# Reshaping a minibinder against Cmr5

A lone aspartate supplies the only acidic side chain on a helical patch of Cmr5, a CRISPR type III-B/RAMP module-associated protein from the PVC group of bacteria. Nearby lie alanines, larger hydrophobic residues and a few polar ones. A 93-residue minibinder is modeled against this patch. All structures here are computed, and every effect on binding should be read as a prediction drawn from them, not a measurement.

Target sequence, possibly one domain of the protein: MQNLEQLRARNALDFIHNNAAITGPDGGNILSKLPTMIVADGLLATAAFAKAKGGDFEKTIDNIFTHLKALTITDGIQDLASKGALELQRASSEAIAYANYIKRFGKAKRKEG

Starting binder sequence: SKDSEASLEGAKNVLEYLIKYGDLDPSALEKFMLSRLGKAELDEKKRKEVVSLMIEVGIKEPKYIIPIVRVMQALPNFLAEDKKEFISAVINA

Computed backbone of the complex, before any changes:
């Protein structure tokens, strides 16, 4: 049985471990902002912005999409652009849940170091 | 129709303005575009013209990427390939 909470936690910890610098002052703000942006502006719009912005925004959104791809929800931002409303809502809900795990573990990492 | 053509011209004029100046609030752009493009009839040629202008705006002023994508998602006038083209262009710029 795939436990979704365990997968979210494992993927988020791996991302934070491999990108520890993203938890610093400027990167920490990105991790806090992304779940809020996805809720307010939607996943597709947020992802397009984050990719265009580059840097830590892009790294984080790319990891979110890697997680979504592993769950077979979408193959990427271009695939998501062709999805209907229900599929987009499903992708957005999981992206928000996963982004909150990234935010939580990023905050825990900042306190450790 | 006459109202449709006027609505389309209004939308294009604002996009052309933003290519030069970029000083409109992003949420105001979203509301304006939803209103004008929601009334416009877009054949393939007109749609491609609007998408091309949207791309220029998004490349020049990344703050407009979010409202443009939201407009393209909200209106049935735009096709999946229009969104893909816009996203590809602004990401690769």

The binder presents two helices. On helix 4, Ile65, Ile66, Val69 and Gln73 cover a surface formed by the target's Leu44, Ala45, Ala48 and Phe49, while Arg70 reaches the target's Ala40 and Asp41. On helix 5, Ala80, Lys83, Lys84, Ile87 and Ile91 meet a region that includes the target's Ile77, Gln78, Ala81 and Ser82.

Each step makes two substitutions in the binder and compares the result with the running best, initially the starting design.

## Step 1: Pro62 to Lys and Lys84 to Gln

With Pro62 changed to Lys and Lys84 to Gln, the design ranks higher. On helix 4, the proline only grazes the target's Phe49, whereas lysine lies against Ala52 and Lys53. On helix 5, Gln84 keeps the packing and backbone hydrogen bond to the target's Gln78, and its side-chain amide also bonds to that residue's backbone. Either gain could account for the result, and both substitutions are carried forward.

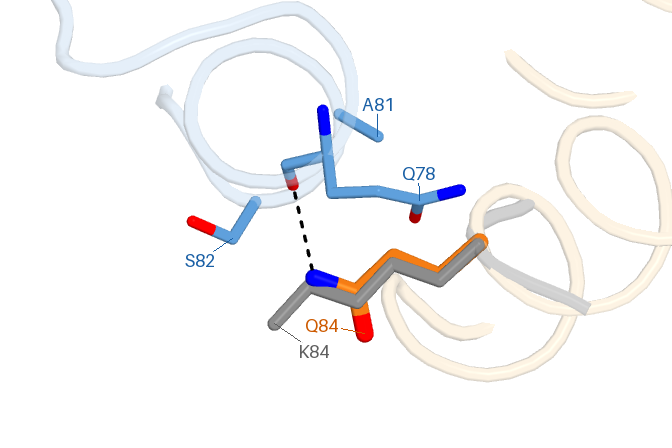
Lys84 to Gln beside Gln78, Ala81 and Ser82, with the old side chain gray, the new one orange and target residues blue. Each close-up shows one of several predicted models, with close polar atoms joined by dashes; the text goes by what most predictions agree on, which may be fewer bonds.

## Step 2: Arg70 to Val and Gln84 to Ala

Changing Arg70 to Val and Gln84 to Ala decreases predicted affinity. Arginine donates hydrogen bonds to the backbone of the target's Ala40 and Asp41; valine has no side-chain donor and just brushes Asp41 and Ala45. Ala84 likewise gives up the bonds to Gln78. The binder's Ile87 gains contact with the target's Ala48, apparently too little compensation.

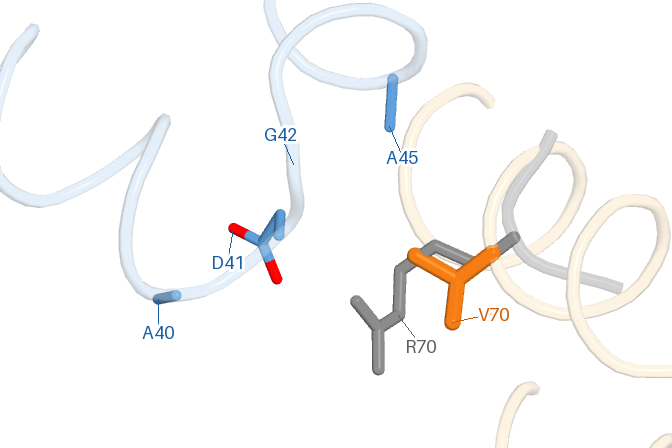
Arg70 to Val near the target's Ala40, Asp41 and Ala45.

## Step 3: Lys62 to Phe and Gln73 to Trp

The pairing of Lys62 to Phe with Gln73 to Trp is strongly disfavored by the calculation. Both aromatics keep the old contacts and add to them, Phe62 reaching the target's Phe49 and Trp73 its Ala81. However, the binder's Arg70 loses its hold on Asp41, and Ala80 leaves Ser82. The bulky rings may shift the binder, so that local gains cost contacts elsewhere.

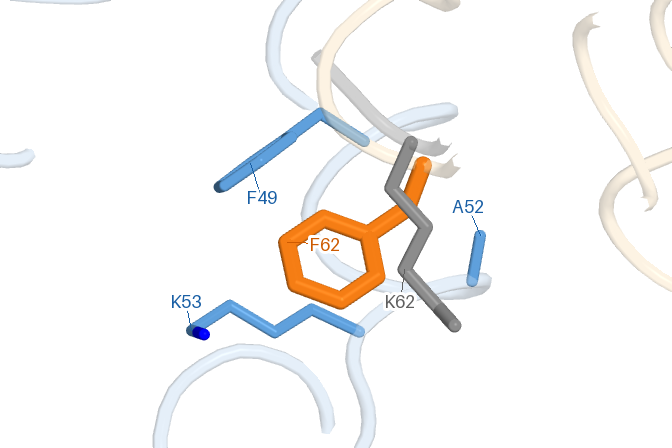
Lys62 to Phe beside the target's Phe49, Ala52 and Lys53.

## Step 4: Arg70 to Lys and Ile91 to Met

Substituting Lys for Arg70 and Met for Ile91 leaves the ranking about level. Lys70 trades arginine's backbone hydrogen bonds for a salt bridge with the target's Asp41. Met91, on helix 5, keeps the target's Lys51 but loses Ile77, while the binder's Val90 settles against Ala52. These exchanges seem to balance, and the running best stands.

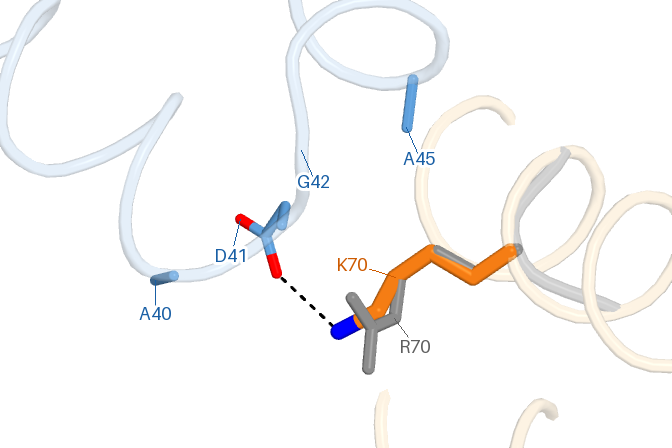
Arg70 to Lys near the target's Ala40, Asp41 and Gly42.

## Step 5: Val69 to Ala and Ala80 to Ile

A design carrying Val69 to Ala and Ala80 to Ile underperforms badly in silico. No reliable bound arrangement emerges, so only the old contacts can guide interpretation. Val69 covers the target's Leu44 and Ala45, where alanine could leave a gap. Ala80 rests against the target's Ser82, where isoleucine could be crowded.

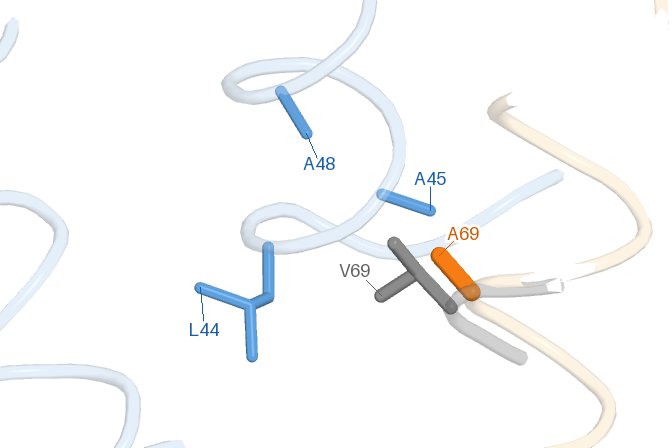
Val69 to Ala beside the target's Leu44, Ala45 and Ala48.

## Step 6: Gln84 to Asp and Ile87 to Phe

Predicted affinity decreases sharply when Gln84 becomes Asp and Ile87 becomes Phe. The model cannot place this binder with confidence. Aspartate lacks the amide donor that glutamine can offer the backbone of the target's Gln78. Phenylalanine puts a rigid ring where isoleucine fits against the target's Leu44 and Ile77. Either change could unsettle helix 5.

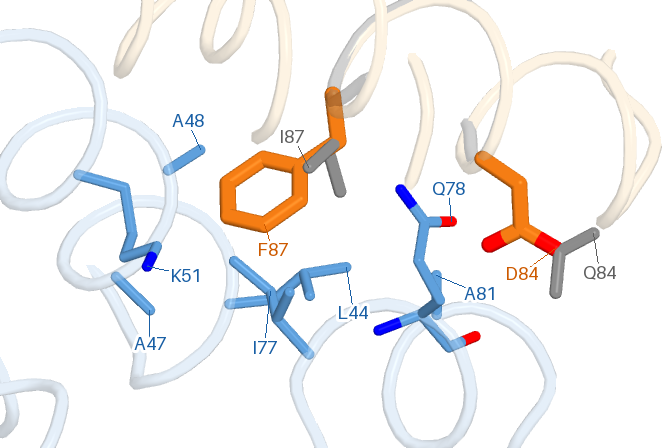
Ile87 to Phe and Gln84 to Asp, overlaid on the earlier design's pose, near the target's Leu44, Ile77 and Gln78.

## Step 7: Glu5 to Pro and Gln84 to Arg

Glu5 to Pro, together with Gln84 to Arg, ranks much lower. Arg84 still leans on the target's Gln78, but hydrogen bonds to Ser82 instead. Position 5, in helix 1, makes no lasting target contact with either side chain. Losing the bonds to Gln78 may matter, although proline could also disturb the binder's own helix.

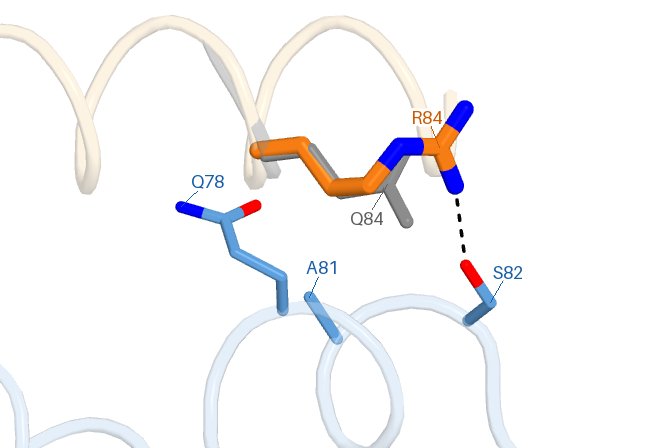
Gln84 to Arg beside the target's Gln78, Ala81 and Ser82.

## Step 8: Gln84 to Lys and Ile87 to Val

The calculation disfavors returning Gln84 to Lys while shortening Ile87 to Val. Here Lys84 rests on the target's Ala81 and gives up Gln78. Valine, one carbon smaller than isoleucine, keeps the target's Ile77 but exchanges Leu44 for Ala48. The decline plausibly reflects a looser fit of helix 5, with neither substitution singled out.

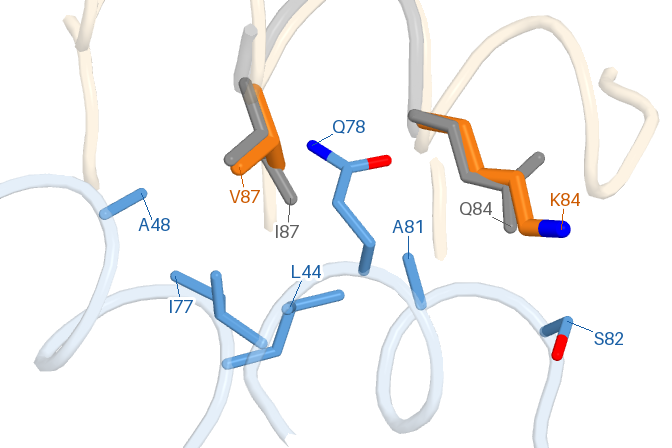
Ile87 to Val and Gln84 to Lys among the target's Leu44, Ala48, Ile77, Gln78 and Ala81.

## Step 9: Gln73 to Met and Ile87 to Glu

With Met replacing Gln73 and Glu replacing Ile87, the design falls far lower in the ranking. Its position on the target is uncertain. Both original residues pack against the target's Leu44, a neighbor that should suit methionine chemically. Glutamate is the likelier problem, since burying a carboxylate against Leu44 and Ile77 would strip away its water without supplying a partner.

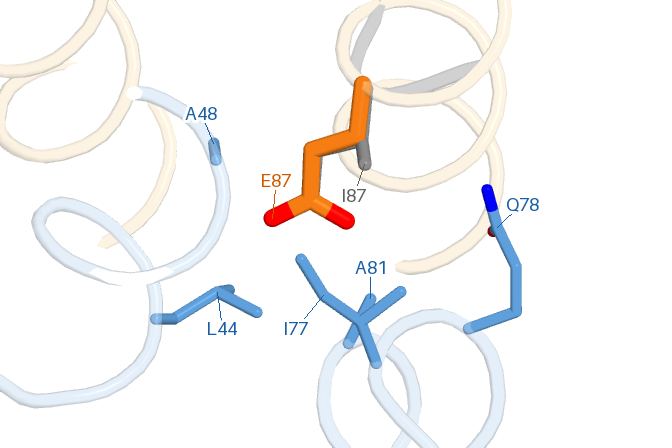
Ile87 to Glu, overlaid on the earlier design's pose, near the target's Leu44, Ala48 and Ile77.

## Step 10: Arg70 to Leu and Ile87 to Trp

Arg70 to Leu combined with Ile87 to Trp underperforms by a wide margin in silico. The prediction yields no dependable complex. Leucine cannot reproduce arginine's hydrogen bonds to the target's Ala40 and Asp41, and tryptophan probably overfills the space beside Leu44 and Ile77. Both contact helices may therefore be compromised at once.

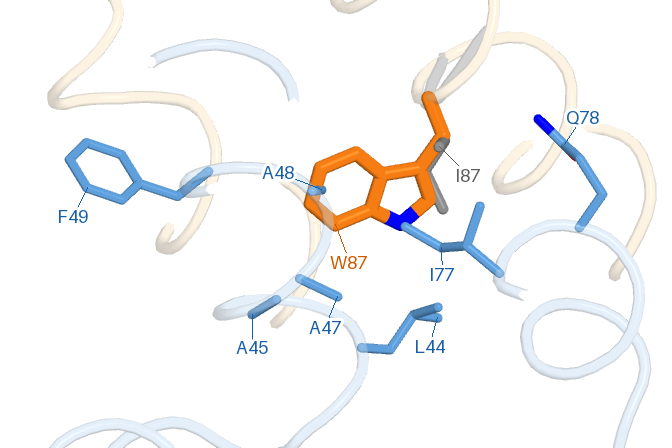
Ile87 to Trp, overlaid on the earlier design's pose, near the target's Leu44, Ala48 and Ile77.

## Step 11: Ile66 to Leu and Ile87 to Leu

Converting both Ile66 and Ile87 to Leu greatly decreases predicted affinity. The binder no longer finds a convincing placement. Ile66 ordinarily spans the target's Asp41, Ala45 and Phe49, while Ile87 meets Leu44 and Ile77. Leucine has the same size as isoleucine but branches one carbon farther out, which suggests that shape matters at one or both positions.

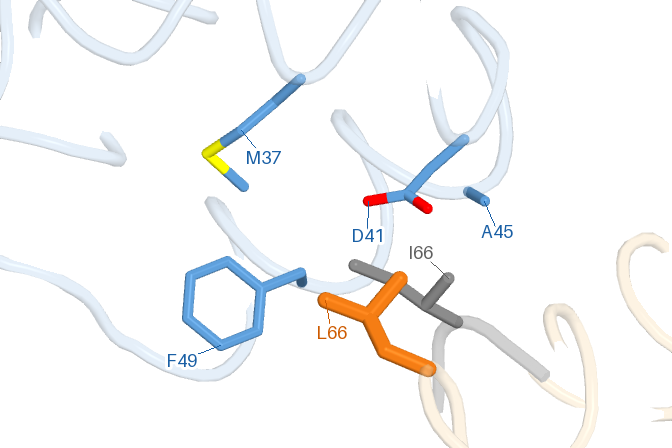
Ile66 to Leu beside the target's Met37, Asp41, Ala45 and Phe49.

## Step 12: Ala80 to Tyr and Ser88 to Leu

The variant with Ala80 changed to Tyr and Ser88 to Leu is heavily disfavored by the calculation. Its binding mode remains unresolved. Both substitutions enlarge small residues on helix 5, where Ala80 sits against the target's Ser82 and Ser88 skims Gln78. Crowding is a reasonable explanation, especially where a methyl group gives way to a phenol ring.

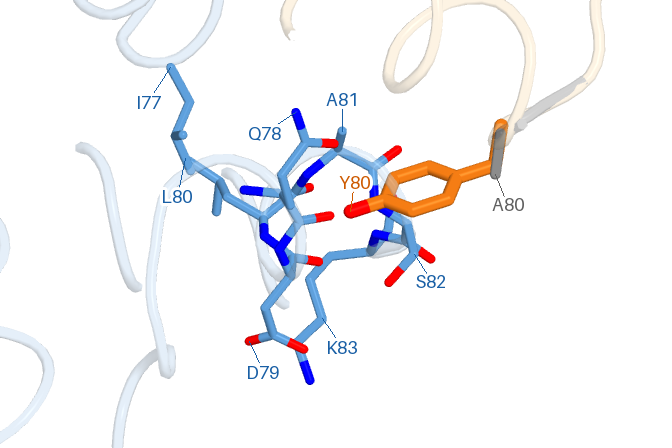
Ala80 to Tyr, overlaid on the earlier design's pose, near the target's Gln78, Ala81 and Ser82.

## Step 13: Lys62 to Leu and Val69 to Pro

Introducing Leu for Lys62 and Pro for Val69 makes the design rank far lower. No trustworthy docking is found. Leucine removes the long, flexible side chain that lies along the target's Ala52 and Lys53. Proline, lacking a backbone amide hydrogen, may do more harm by distorting helix 4 just where it covers the target's Leu44 and Ala45.

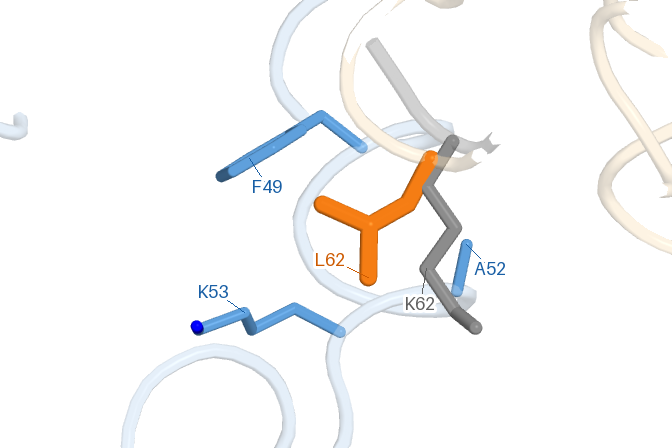
Lys62 to Leu beside the target's Phe49, Ala52 and Lys53.

## Step 14: Ala80 to Val and Lys83 to Tyr

Ala80 to Val with Lys83 to Tyr brings a steep decrease in predicted affinity. Val80 still packs against the target's Ser82, and Tyr83 makes only glancing contact with Ala81, as lysine does in the running best. The contacts do not explain the loss, though valine's weaker preference for helices might contribute.

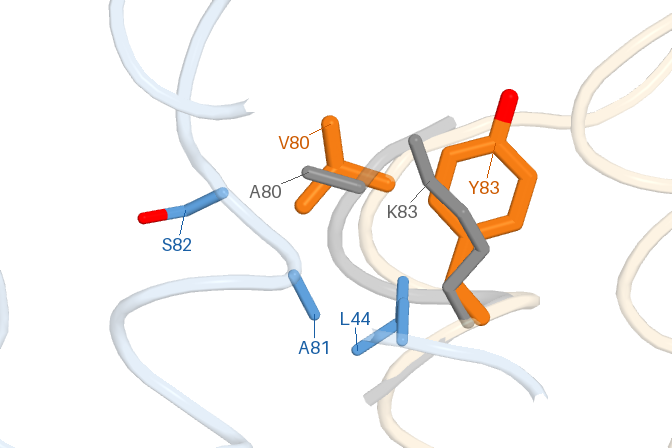
Ala80 to Val and Lys83 to Tyr near the target's Leu44, Ala81 and Ser82.

## Step 15: Val69 to Ile and Arg70 to Pro

Changing Val69 to Ile and Arg70 to Pro gives a design that underperforms in silico. Ile69 preserves the packing on the target's Leu44 and Ala45, but Pro70 forfeits the hydrogen bonds to Ala40 and Asp41. Along helix 4, Ile66 loses Ala45 and Gln73 loses Leu44, consistent with a disturbed helix. A hydrogen bond gained between the binder's Lys83 and the backbone of the target's Ala81 appears insufficient to compensate.

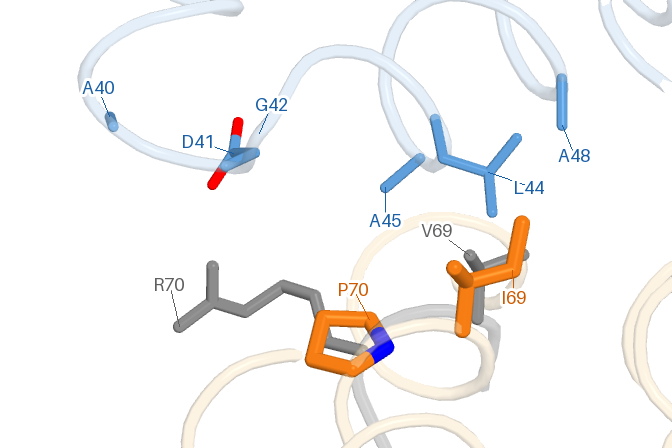
Val69 to Ile and Arg70 to Pro near the target's Ala40, Asp41, Leu44 and Ala45.

## Step 16: Lys12 to Ile and Met33 to Leu

With Lys12 changed to Ile and Met33 to Leu, the design outperforms the running best in silico. These positions lie in helices 1 and 2, and neither holds a steady contact with the target before or after. Interface contacts thus offer no explanation; better packing within the binder is one possibility. Both substitutions are carried forward.

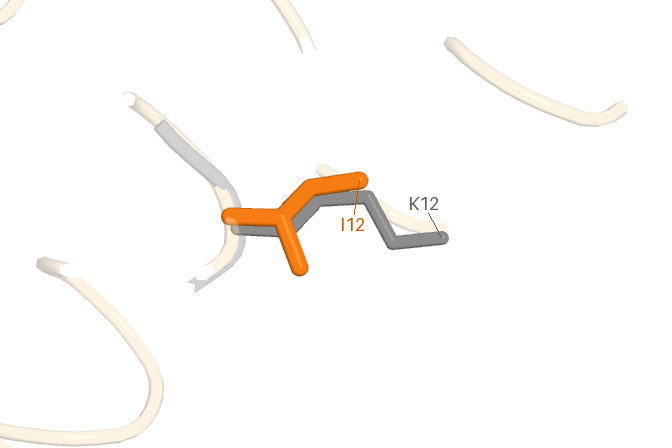
Lys12 to Ile, with no target residue close enough to be drawn.

## Step 17: Ala80 to Pro and Val90 to Pro

Placing proline at both Ala80 and Val90 is strongly disfavored by the calculation. Pro80 retains the target's Ser82, and Pro90, like valine, scarcely meets Ala52. The binder's Ile87 even gains the target's Ala48, and Ser88 hydrogen bonds to Gln78. Since these contacts do not account for the decline, strain in helix 5 is a plausible cause.

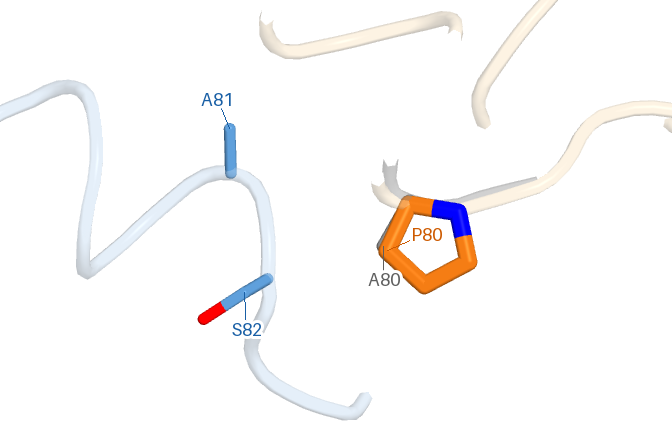
Ala80 to Pro beside the target's Ala81 and Ser82.

## Step 18: Ile65 to Met and Ala80 to Gln

The design ranks much lower after Ile65 becomes Met and Ala80 becomes Gln. The model settles on no credible orientation. Flexible methionine may fit the target's Ala48 and Phe49 less snugly than isoleucine does. Glutamine again enlarges position 80 beside the target's Ser82, so a shortage of room could also contribute.

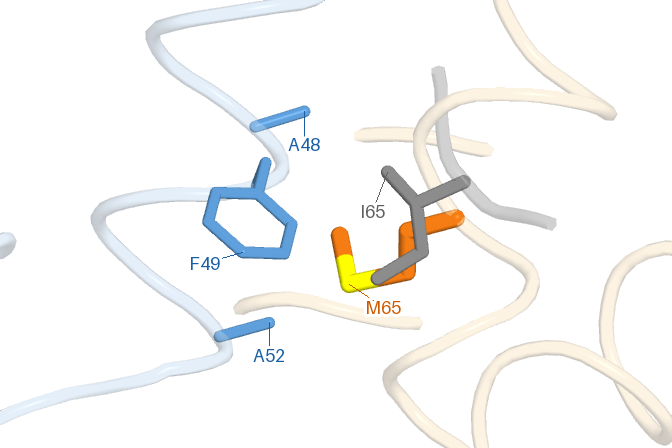
Ile65 to Met beside the target's Ala48, Phe49 and Ala52.

## Step 19: Lys62 to Arg and Arg70 to Lys

Exchanging Lys62 for Arg and Arg70 for Lys leaves predicted affinity essentially unchanged. Arg62 packs on the target's Ala52 and Lys53 just as lysine does. Lys70 once more replaces the backbone hydrogen bonds with a salt bridge to the target's Asp41. Either long, basic side chain seems acceptable at both positions, and the running best is retained.

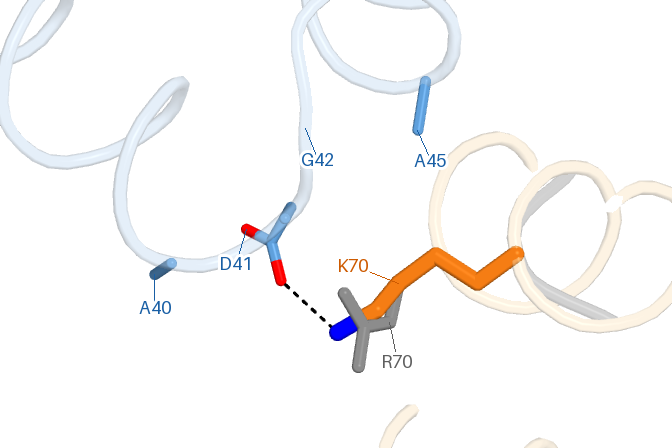
Arg70 to Lys near the target's Ala40, Asp41 and Ala45.

## The resulting design

The best design overall comes from step 16 and carries Lys12 to Ile, Met33 to Leu, Pro62 to Lys and Lys84 to Gln. It ranks far higher than the starting design, and its interface is predicted with confidence.

Final binder sequence: SKDSEASLEGAINVLEYLIKYGDLDPSALEKFLLSRLGKAELDEKKRKEVVSLMIEVGIKEKKYIIPIVRVMQALPNFLAEDKQEFISAVINA

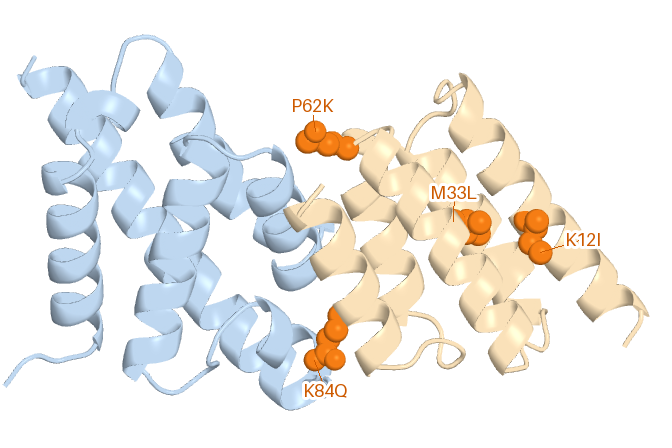
The final complex, with the target pale blue, the binder pale orange and the side chains that differ from the start as orange spheres.

## What Cmr5 asks of a binder

Because substitutions come in pairs, preferences at single positions remain inferences. The predictions favor a close-fitting aliphatic center: binder Ile65, Ile66 and Val69 over the target's Leu44, Ala45, Ala48 and Phe49, and binder Ile87 against Leu44 and Ile77. Every variant that replaces Ile87 ranks lower. At the margins, binder Gln73 covers the target's Leu44, and position 91 meets Lys51 with either isoleucine or methionine.

Around this center, the calculations favor arginine or lysine at binder position 70 to engage the target's Asp41, and either residue at position 62 to lie along Ala52 and Lys53. They prefer glutamine at position 84, bonding to the backbone of the target's Gln78, and alanine at position 80, close against Ser82. Ile12 and Leu33 are favored as a pair away from the interface.

The predictions argue against prolines within the contact helices, aromatic or charged residues at position 87, larger side chains at position 80, and giving up the polar contacts at positions 70 and 84.